Substitutions in an antibody Fv directed at UPF0235 protein Ppha_2415

A phenylalanine beside a proline, near the C terminus, marks the site on the target, UPF0235 protein Ppha_2415 from Pelodictyon phaeoclathratiforme. Leucines, lysines and arginines make up much of the remaining site. Every statement about binding rests on a prediction of the interface, so structures and outcomes alike are computed, not measured.

Target sequence: MIELREKNGSAVFVVKAQPRSSKSRVCGLYNGGLKVNLKAAPVDDAANRECCELFSKLFRIPPSRVHILSGQSSRTKTVMVEGISSKAAALVLEPFG

Starting Fv: VH: QVQLVQSGGGLVQPGGSLRVSCAASGFLISLFDMDWVRQAPGKGFEWVGRSRNEIDSYTTEYAASVRGRFTISRHTSEDLLYLELNTVKTEDTAVYFCARTVTTPTSDSDIYLFTDIWGQGTMVTVSS VL: DIQMTQSPSSVSASVGDRVIITCRASQGISDNLAWYQQKPGRAPRLLIYDSDLLKSGVPSRFSGRGSGTEFTLTINSLQPEDFATYYCQQTKSSSLTFGGGTKVEIK

Backbone model:
Amino acid sequence: MIELREKNGSAVFVVKAQPRSSKSRVCGLYNGGLKVNLKAAPVDDAANRECCELFSKLFRIPPSRVHILSGQSSRTKTVMVEGISSKAAALVLEPFG
Amino acid sequence: QVQLVQSGGGLVQPGGSLRVSCAASGFLISLFDMDWVRQAPGKGFEWVGRSRNEIDSYTTEYAASVRGRFTISRHTSEDLLYLELNTVKTEDTAVYFCARTVTTPTSDSDIYLFTDIWGQGTMVTVSS
Amino acid sequence: DIQMTQSPSSVSASVGDRVIITCRASQGISDNLAWYQQKPGRAPRLLIYDSDLLKSGVPSRFSGRGSGTEFTLTINSLQPEDFATYYCQQTKSSSLTFGGGTKVEIK
């Protein structure tokens, strides 16, 4: 089950990034959060942009509304989807976990 | 929790009409593409058609074998999906499954589809 | 349409065996392939999508490999509940073509 928190109307969840993958994709459940594969190195701004683009496409919101709240240089990242409630996010993420 | 429960089906004569219904619980069908897939007795699967999600304005597409004869529709606020079979032929005899299809992104700008929740199936028999 | 060819059509195996099922596409489909398990009288169950991603709740003894036109499903240590028919499905085109199936039977 994916653990979701809400901050000012926006869902927040943990992402575990697997860097230097052949392609970028959402993989599935990881300890209450989501595992993702990213092509870029984990400490690279490109990896954070890749991560935001994945969730932008998944939640169908602009990339500017996906934020890395912490873990910008870490494989473990805290992600916020601006303007998507925790209930709404749970519906979108349910197939993965 | 999440499930698709089907109803309708049964016996229909060639040239006749029949409706199969599919009710979702535990999720909103507006968020997903919804597919119909059939399995003739003792055979494999054949995709029948799709109603796309809200972002794509619920547009529909059909396999060539059923285009012009079958109609997929939604009652989205009730999380209901329908398949109307018209002008049926004996080769339409099959178990009909509704299914939820999820789109997920990749870095190569492609998206991929997977069909993760299936209804229990509804038998439609076309016989004179 | 993209045609999917599965082999073998059936396999007899014992509990604990490693079973390998092959699926071949008539044209390149990149990683757009899913694997399903179906037991008699039941709806199919999604096992693997995007060629190698294990669906949540599916045992880790199932694994998928392949890209392009050649794909495999491997069951590493067959369990009694794994006797079923397995289908591949291409997900590159919207028509969602399926393989003909592989029946895994108890020896």

Binder residues carry H: for the heavy chain or L: for the light chain, and unprefixed residues belong to the target. Numbering is sequential along each chain and follows no antibody scheme. Each variant derives from the incumbent, the best design so far, which changes only when a variant improves on it.

H:R100L and H:P105D alter CDR-H3, where H:Arg100 forms a salt bridge with Glu94 and H:Pro105 rests against Leu54, Lys57 and Leu58. The variant is predicted to lose much of its affinity. No reliable pose emerges, but removing a charge pair and placing a carboxylate beside leucines are both plausible costs.

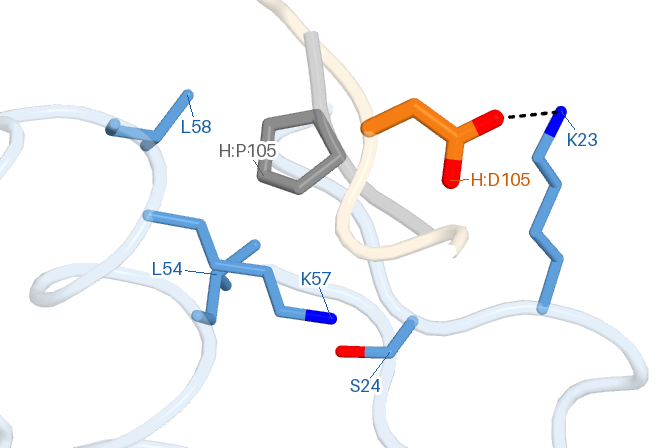
H:P105D with Lys23, Ser24, Leu54, Lys57 and Leu58, showing the old side chain in gray, the new in orange and target residues in blue. These views use one predicted model apiece and draw its polar contacts as dashes; the description keeps to bonds found in a majority of the models.

H:L28P replaces a CDR-H1 leucine that contacts Leu91. In the model it seems favorable to binding, and it is carried forward. Proline keeps the contact and may stiffen the loop in a suitable shape.

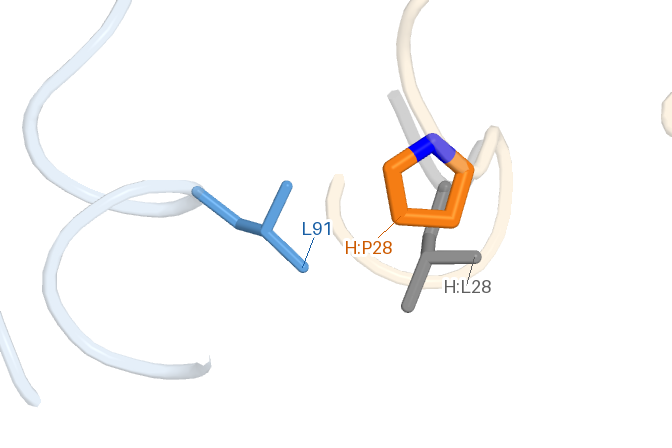
H:L28P with Leu91.

H:S109P and H:F114L replace a serine with no stable contact and a phenylalanine lying against Pro95 and Phe96. The variant is by far the weaker predicted binder. Leucine only grazes Pro95, which H:Phe32 also releases, although H:Asp33 gains a salt bridge with Arg60. Losing the ring probably loosens hydrophobic packing, but the proline may contribute.

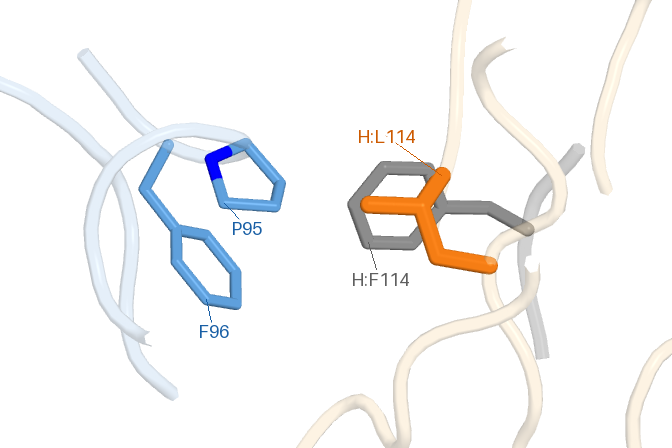
H:F114L with Pro95 and Phe96.

H:D116Q changes a CDR-H3 aspartate that brushes Pro95, and L:S51T a CDR-L2 serine with no lasting contact. Of the two designs, the incumbent is predicted to bind much better. Glutamine engages Pro95, but the pose shifts, separating H:Phe32 from Pro95, H:Thr104 from Phe96 and H:Pro105 from Leu54. These losses likely outweigh the gain.

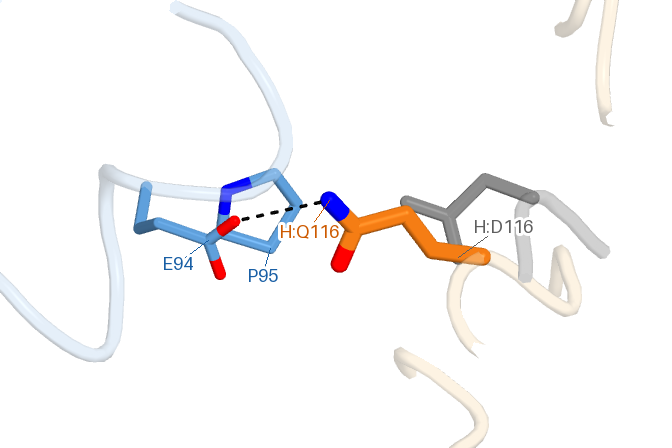
H:D116Q with Glu94 and Pro95.

H:I55D replaces a CDR-H2 isoleucine resting on Arg60, and L:K55W a CDR-L2 lysine hydrogen-bonded to the Pro95 backbone. Modelled binding is far weaker than in the incumbent. Aspartate gains a salt bridge with Arg60, while tryptophan trades the hydrogen bond for packing and H:Phe114 loses Phe96. Crowding by tryptophan is one possible cause.

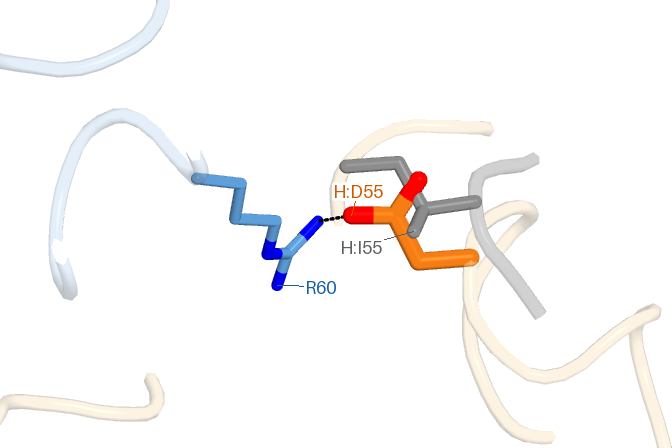
H:I55D with Arg60.

H:I55P and H:T104A alter the same isoleucine and a CDR-H3 threonine touching Phe96. The variant is expected to gain affinity and becomes the incumbent. Both contacts persist, and H:Tyr112 now meets Arg25 and hydrogen-bonds to the Val26 backbone. The smaller alanine may let the loop settle closer, though this pair cannot apportion credit.

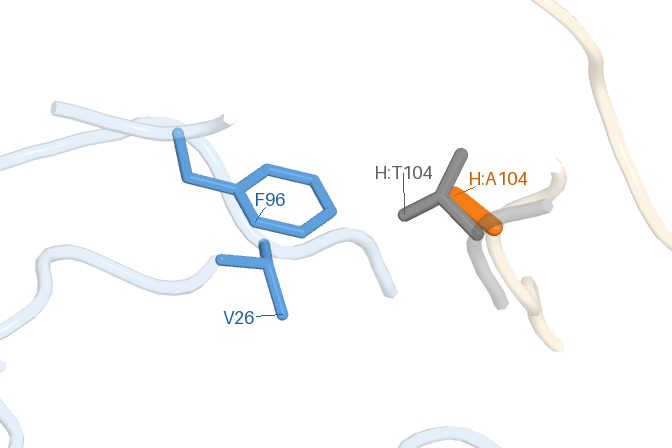
H:T104A with Val26 and Phe96.

H:P28F, H:L31S, H:V102I and H:F114K change two residues touching Leu91, a valine against Pro95, and the ring against Pro95 and Phe96. Together they seem highly unfavorable to predicted binding. The pose shifts and the CDR-H1 contacts with Leu91 vanish. Isoleucine reaches Pro95 and Phe96, while lysine hydrogen-bonds to the Pro95 and Gly97 backbones, apparently poor compensation for lost nonpolar contact.

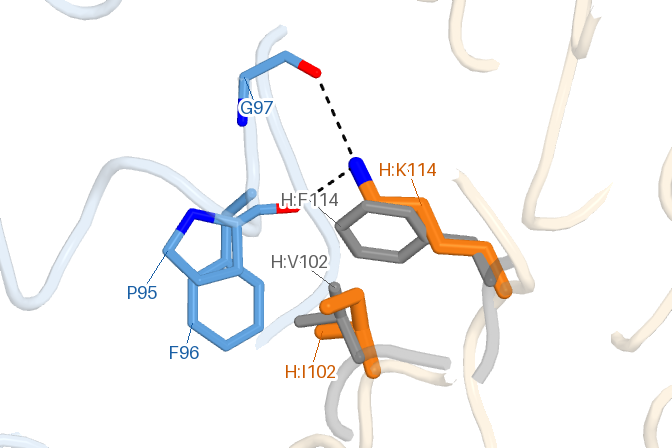
H:F114K and H:V102I with Pro95, Phe96 and Gly97, the old binder superimposed on the new pose.

H:A104R and L:S56Q replace the alanine against Phe96 and a serine that skims Gly97. The variant is the weaker computed binder. Arginine retains Phe96 and glutamine engages Gly97, but H:Ser107 and H:Tyr112 lose backbone hydrogen bonds with Ser24 and Val26, respectively. The bulky arginine may displace CDR-H3.

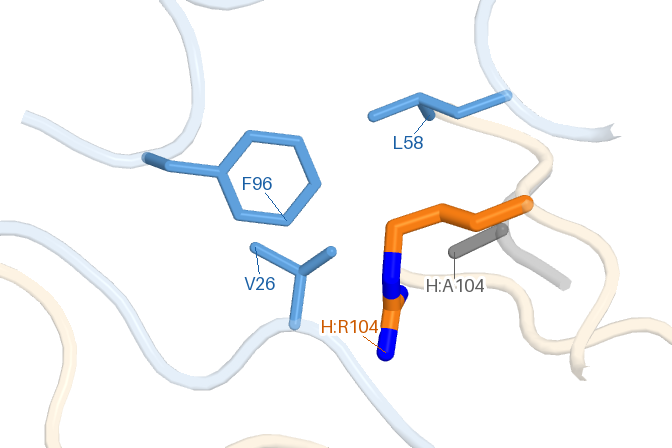
H:A104R with Val26, Leu58 and Phe96.

L:S51A removes a hydroxyl with no stable partner on the target. Neither variant nor incumbent is predicted to bind better. Alanine also stays clear of the target, which probably explains the tie.

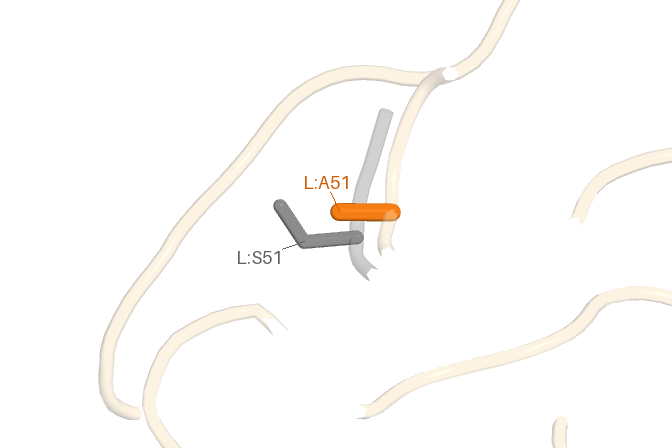
L:S51A, with no target residue near enough to draw.

H:D33N, H:T103V, H:S107A and H:S109G come together. H:Ser107 hydrogen-bonds with Ser24, H:Thr103 and H:Ser109 graze Arg60 and Lys57, respectively, and H:Asp33 has no regular partner. Predicted binding is stronger, and all four are kept. H:Ala107 pairs backbones with Ser24, touches Leu54 and hydrogen-bonds through its backbone to Lys57, while the others make little or no contact. A methyl plausibly suits Leu54 better than a hydroxyl, but its effect is not isolated.

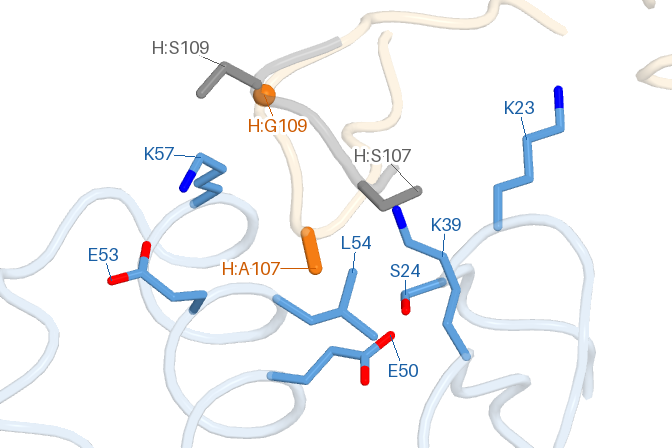
H:S107A and H:S109G with Lys23, Ser24, Lys39, Glu50, Glu53, Leu54 and Lys57.

H:A104T restores threonine where alanine meets Phe96. The variant is predicted to lose affinity. Threonine still touches Phe96, but L:Asp50 loses its Lys23 salt bridge and its backbone hydrogen bond to Arg25, as H:Tyr112 and L:Asp31 gain contacts there. This single change supports alanine, perhaps because extra bulk disturbs the neighboring fit.

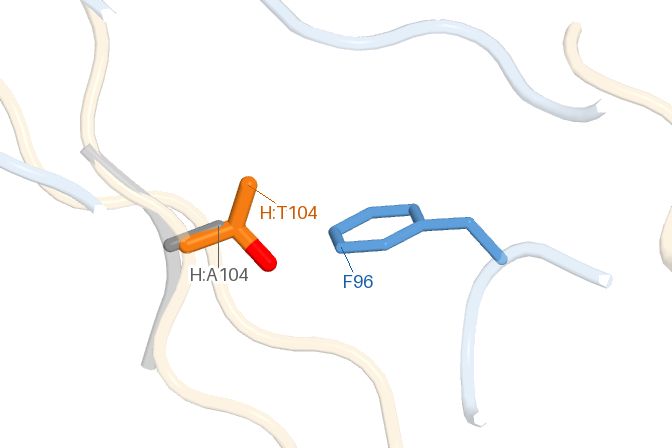
H:A104T with Phe96.

H:T106V, L:Y49F, L:L53M and L:S56D mostly alter glancing contacts, including H:Thr106 with Lys23, framework L:Tyr49 with Cys27, and L:Ser56 with Gly97. L:Leu53 sits against Arg25 and Cys27. The set seems unfavorable to computed binding. Valine engages Lys23 and its backbone bonds to Lys57, methionine keeps the leucine's partners, and the others remain marginal. These contacts do not explain the decline.

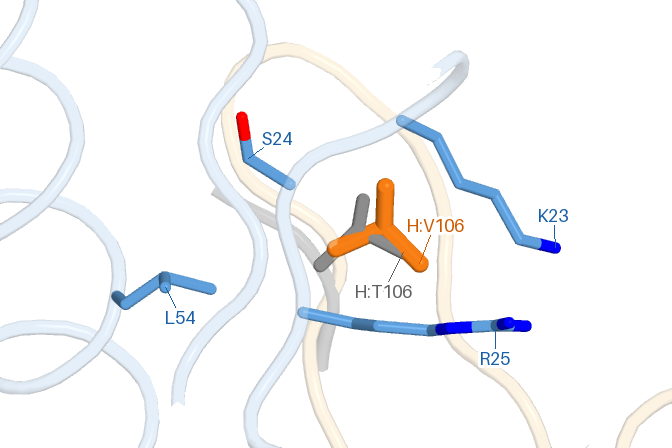
H:T106V with Lys23, Ser24, Arg25 and Leu54.

L:D52P replaces a CDR-L2 aspartate salt-bridged to Arg25. The variant is modelled as neither stronger nor weaker, so the incumbent stands. Proline makes no stable contact, but L:Asp31 forms a salt bridge with Arg25, which may compensate.

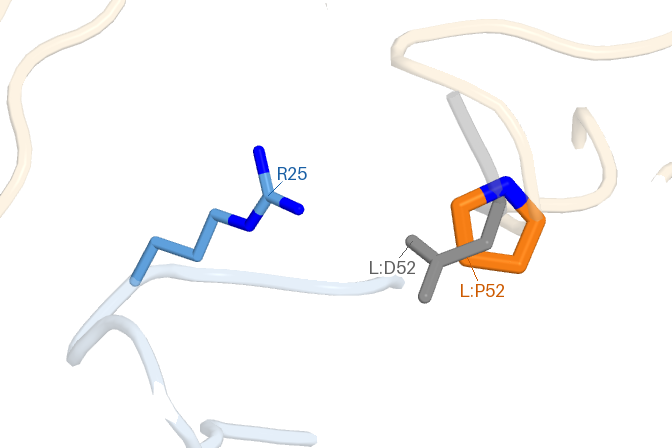
L:D52P with Arg25.

L:D31T replaces a CDR-L1 aspartate salt-bridged to Lys23. Of variant and incumbent, neither is the better predicted binder. Threonine stays against Lys23 and forms a hydrogen bond, apparently an adequate replacement for the charge pair.

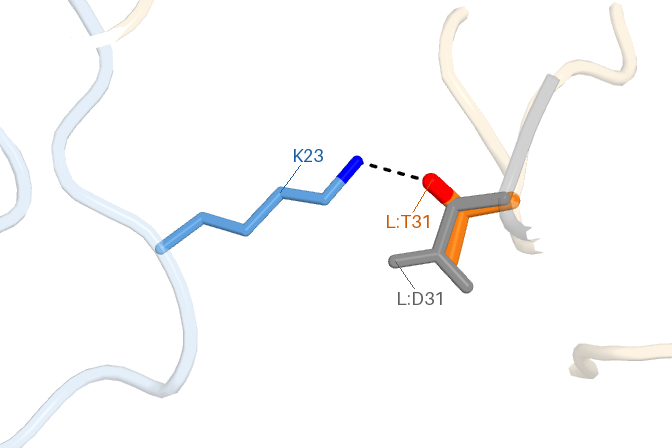
L:D31T with Lys23.

H:A107N, H:F114W, L:D52W and L:K55M change the alanine by Ser24, Leu54 and Lys57, the ring against Pro95 and Phe96, and the polar partners of Arg25 and the Pro95 backbone. Computed binding is much weaker than in the incumbent. Asparagine hydrogen-bonds to Ser24 and the Glu50 backbone, but H:Trp114 holds only Phe96, both new light-chain residues disengage, and L:Asp50 loses its Lys23 salt bridge. The losses probably accumulate.

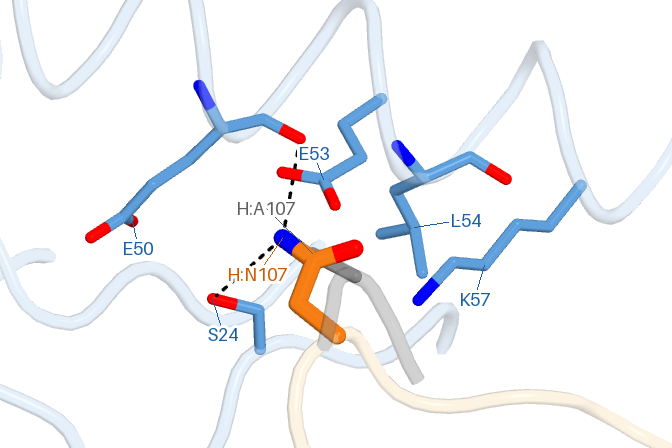
H:A107N with Ser24, Glu50, Glu53, Leu54 and Lys57.

H:Y112Q replaces the tyrosine that lies against Arg25 and hydrogen-bonds to the Val26 backbone. The variant is expected to keep about the incumbent's affinity and is not adopted. Glutamine preserves both interactions while contacts around H:Pro105 and H:Ala107 rearrange, suggesting that the ring is dispensable.

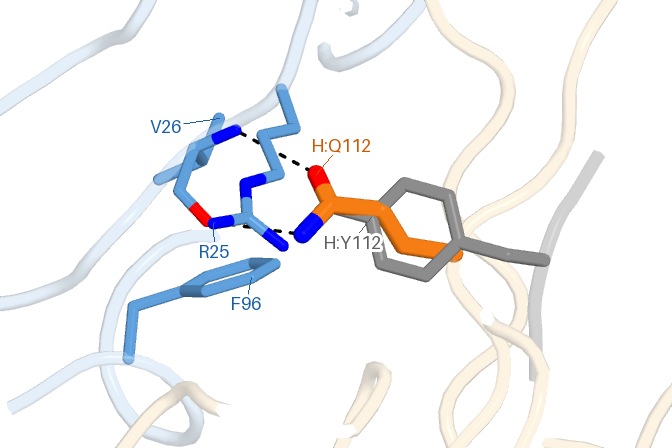
H:Y112Q with Arg25, Val26 and Phe96.

H:Y112F removes the hydroxyl from that tyrosine beside Arg25 and Val26. It seems inconsequential for predicted binding, and tyrosine stays. Phenylalanine retains Arg25 without the Val26 hydrogen bond, so that bond probably adds little.

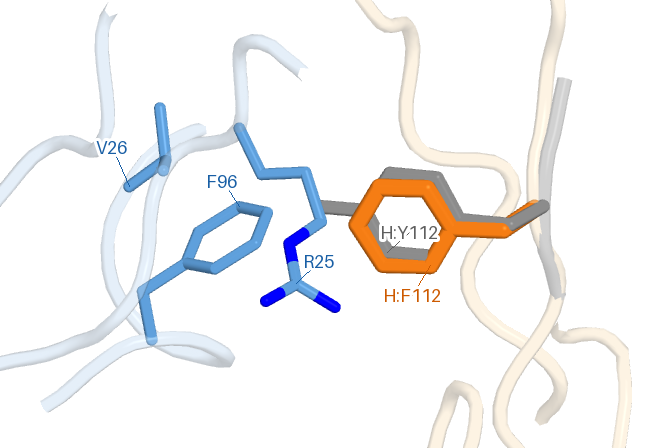
H:Y112F with Arg25, Val26 and Phe96.

The best design carries H:L28P, H:D33N, H:I55P, H:T103V, H:T104A, H:S107A and H:S109G, with the light chain unchanged. It is predicted to bind far better than the starting Fv, through a confidently modelled interface.

Final Fv: VH: QVQLVQSGGGLVQPGGSLRVSCAASGFPISLFNMDWVRQAPGKGFEWVGRSRNEPDSYTTEYAASVRGRFTISRHTSEDLLYLELNTVKTEDTAVYFCARTVVAPTADGDIYLFTDIWGQGTMVTVSS VL: DIQMTQSPSSVSASVGDRVIITCRASQGISDNLAWYQQKPGRAPRLLIYDSDLLKSGVPSRFSGRGSGTEFTLTINSLQPEDFATYYCQQTKSSSLTFGGGTKVEIK

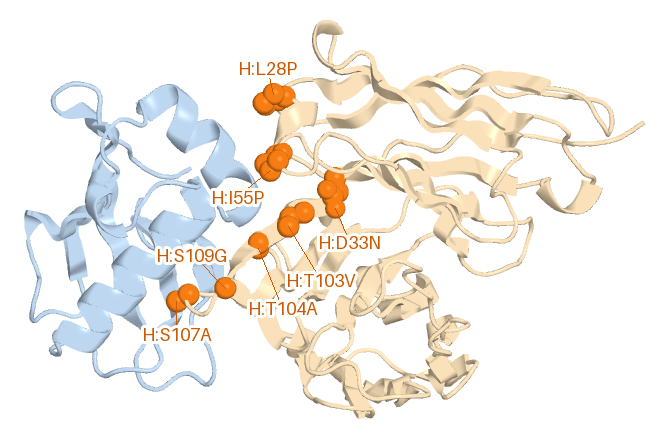
The final complex, with the target pale blue, the binder pale orange and side chains that differ from the start as orange spheres.

The predictions favor nonpolar coverage of the target's C-terminal helix: H:Pro28 and H:Leu31 against Leu91, and H:Phe32, H:Val102, H:Ala104 and H:Phe114 around Pro95 and Phe96. Proline at H:28 and a small side chain at H:104 have the clearest support, each from a single substitution. The favored design also sets compact H:Pro55 against Arg60, and H:Pro105 and H:Ala107 along the helix bearing Leu54, Lys57 and Leu58.

Polar contacts complete the modelled interface, with H:Arg100 meeting Glu94, L:Lys55 the Pro95 backbone, and light-chain aspartates Lys23 and Arg25. L:Asp31 and L:Asp52 each tolerate the single substitution tried, and H:112 accepts glutamine or phenylalanine, both of which still reach Arg25. The predictions argue against added bulk at H:104. They also discourage replacing H:Phe114, L:Lys55, H:Arg100 or H:Pro105, although that evidence comes only from combined substitutions.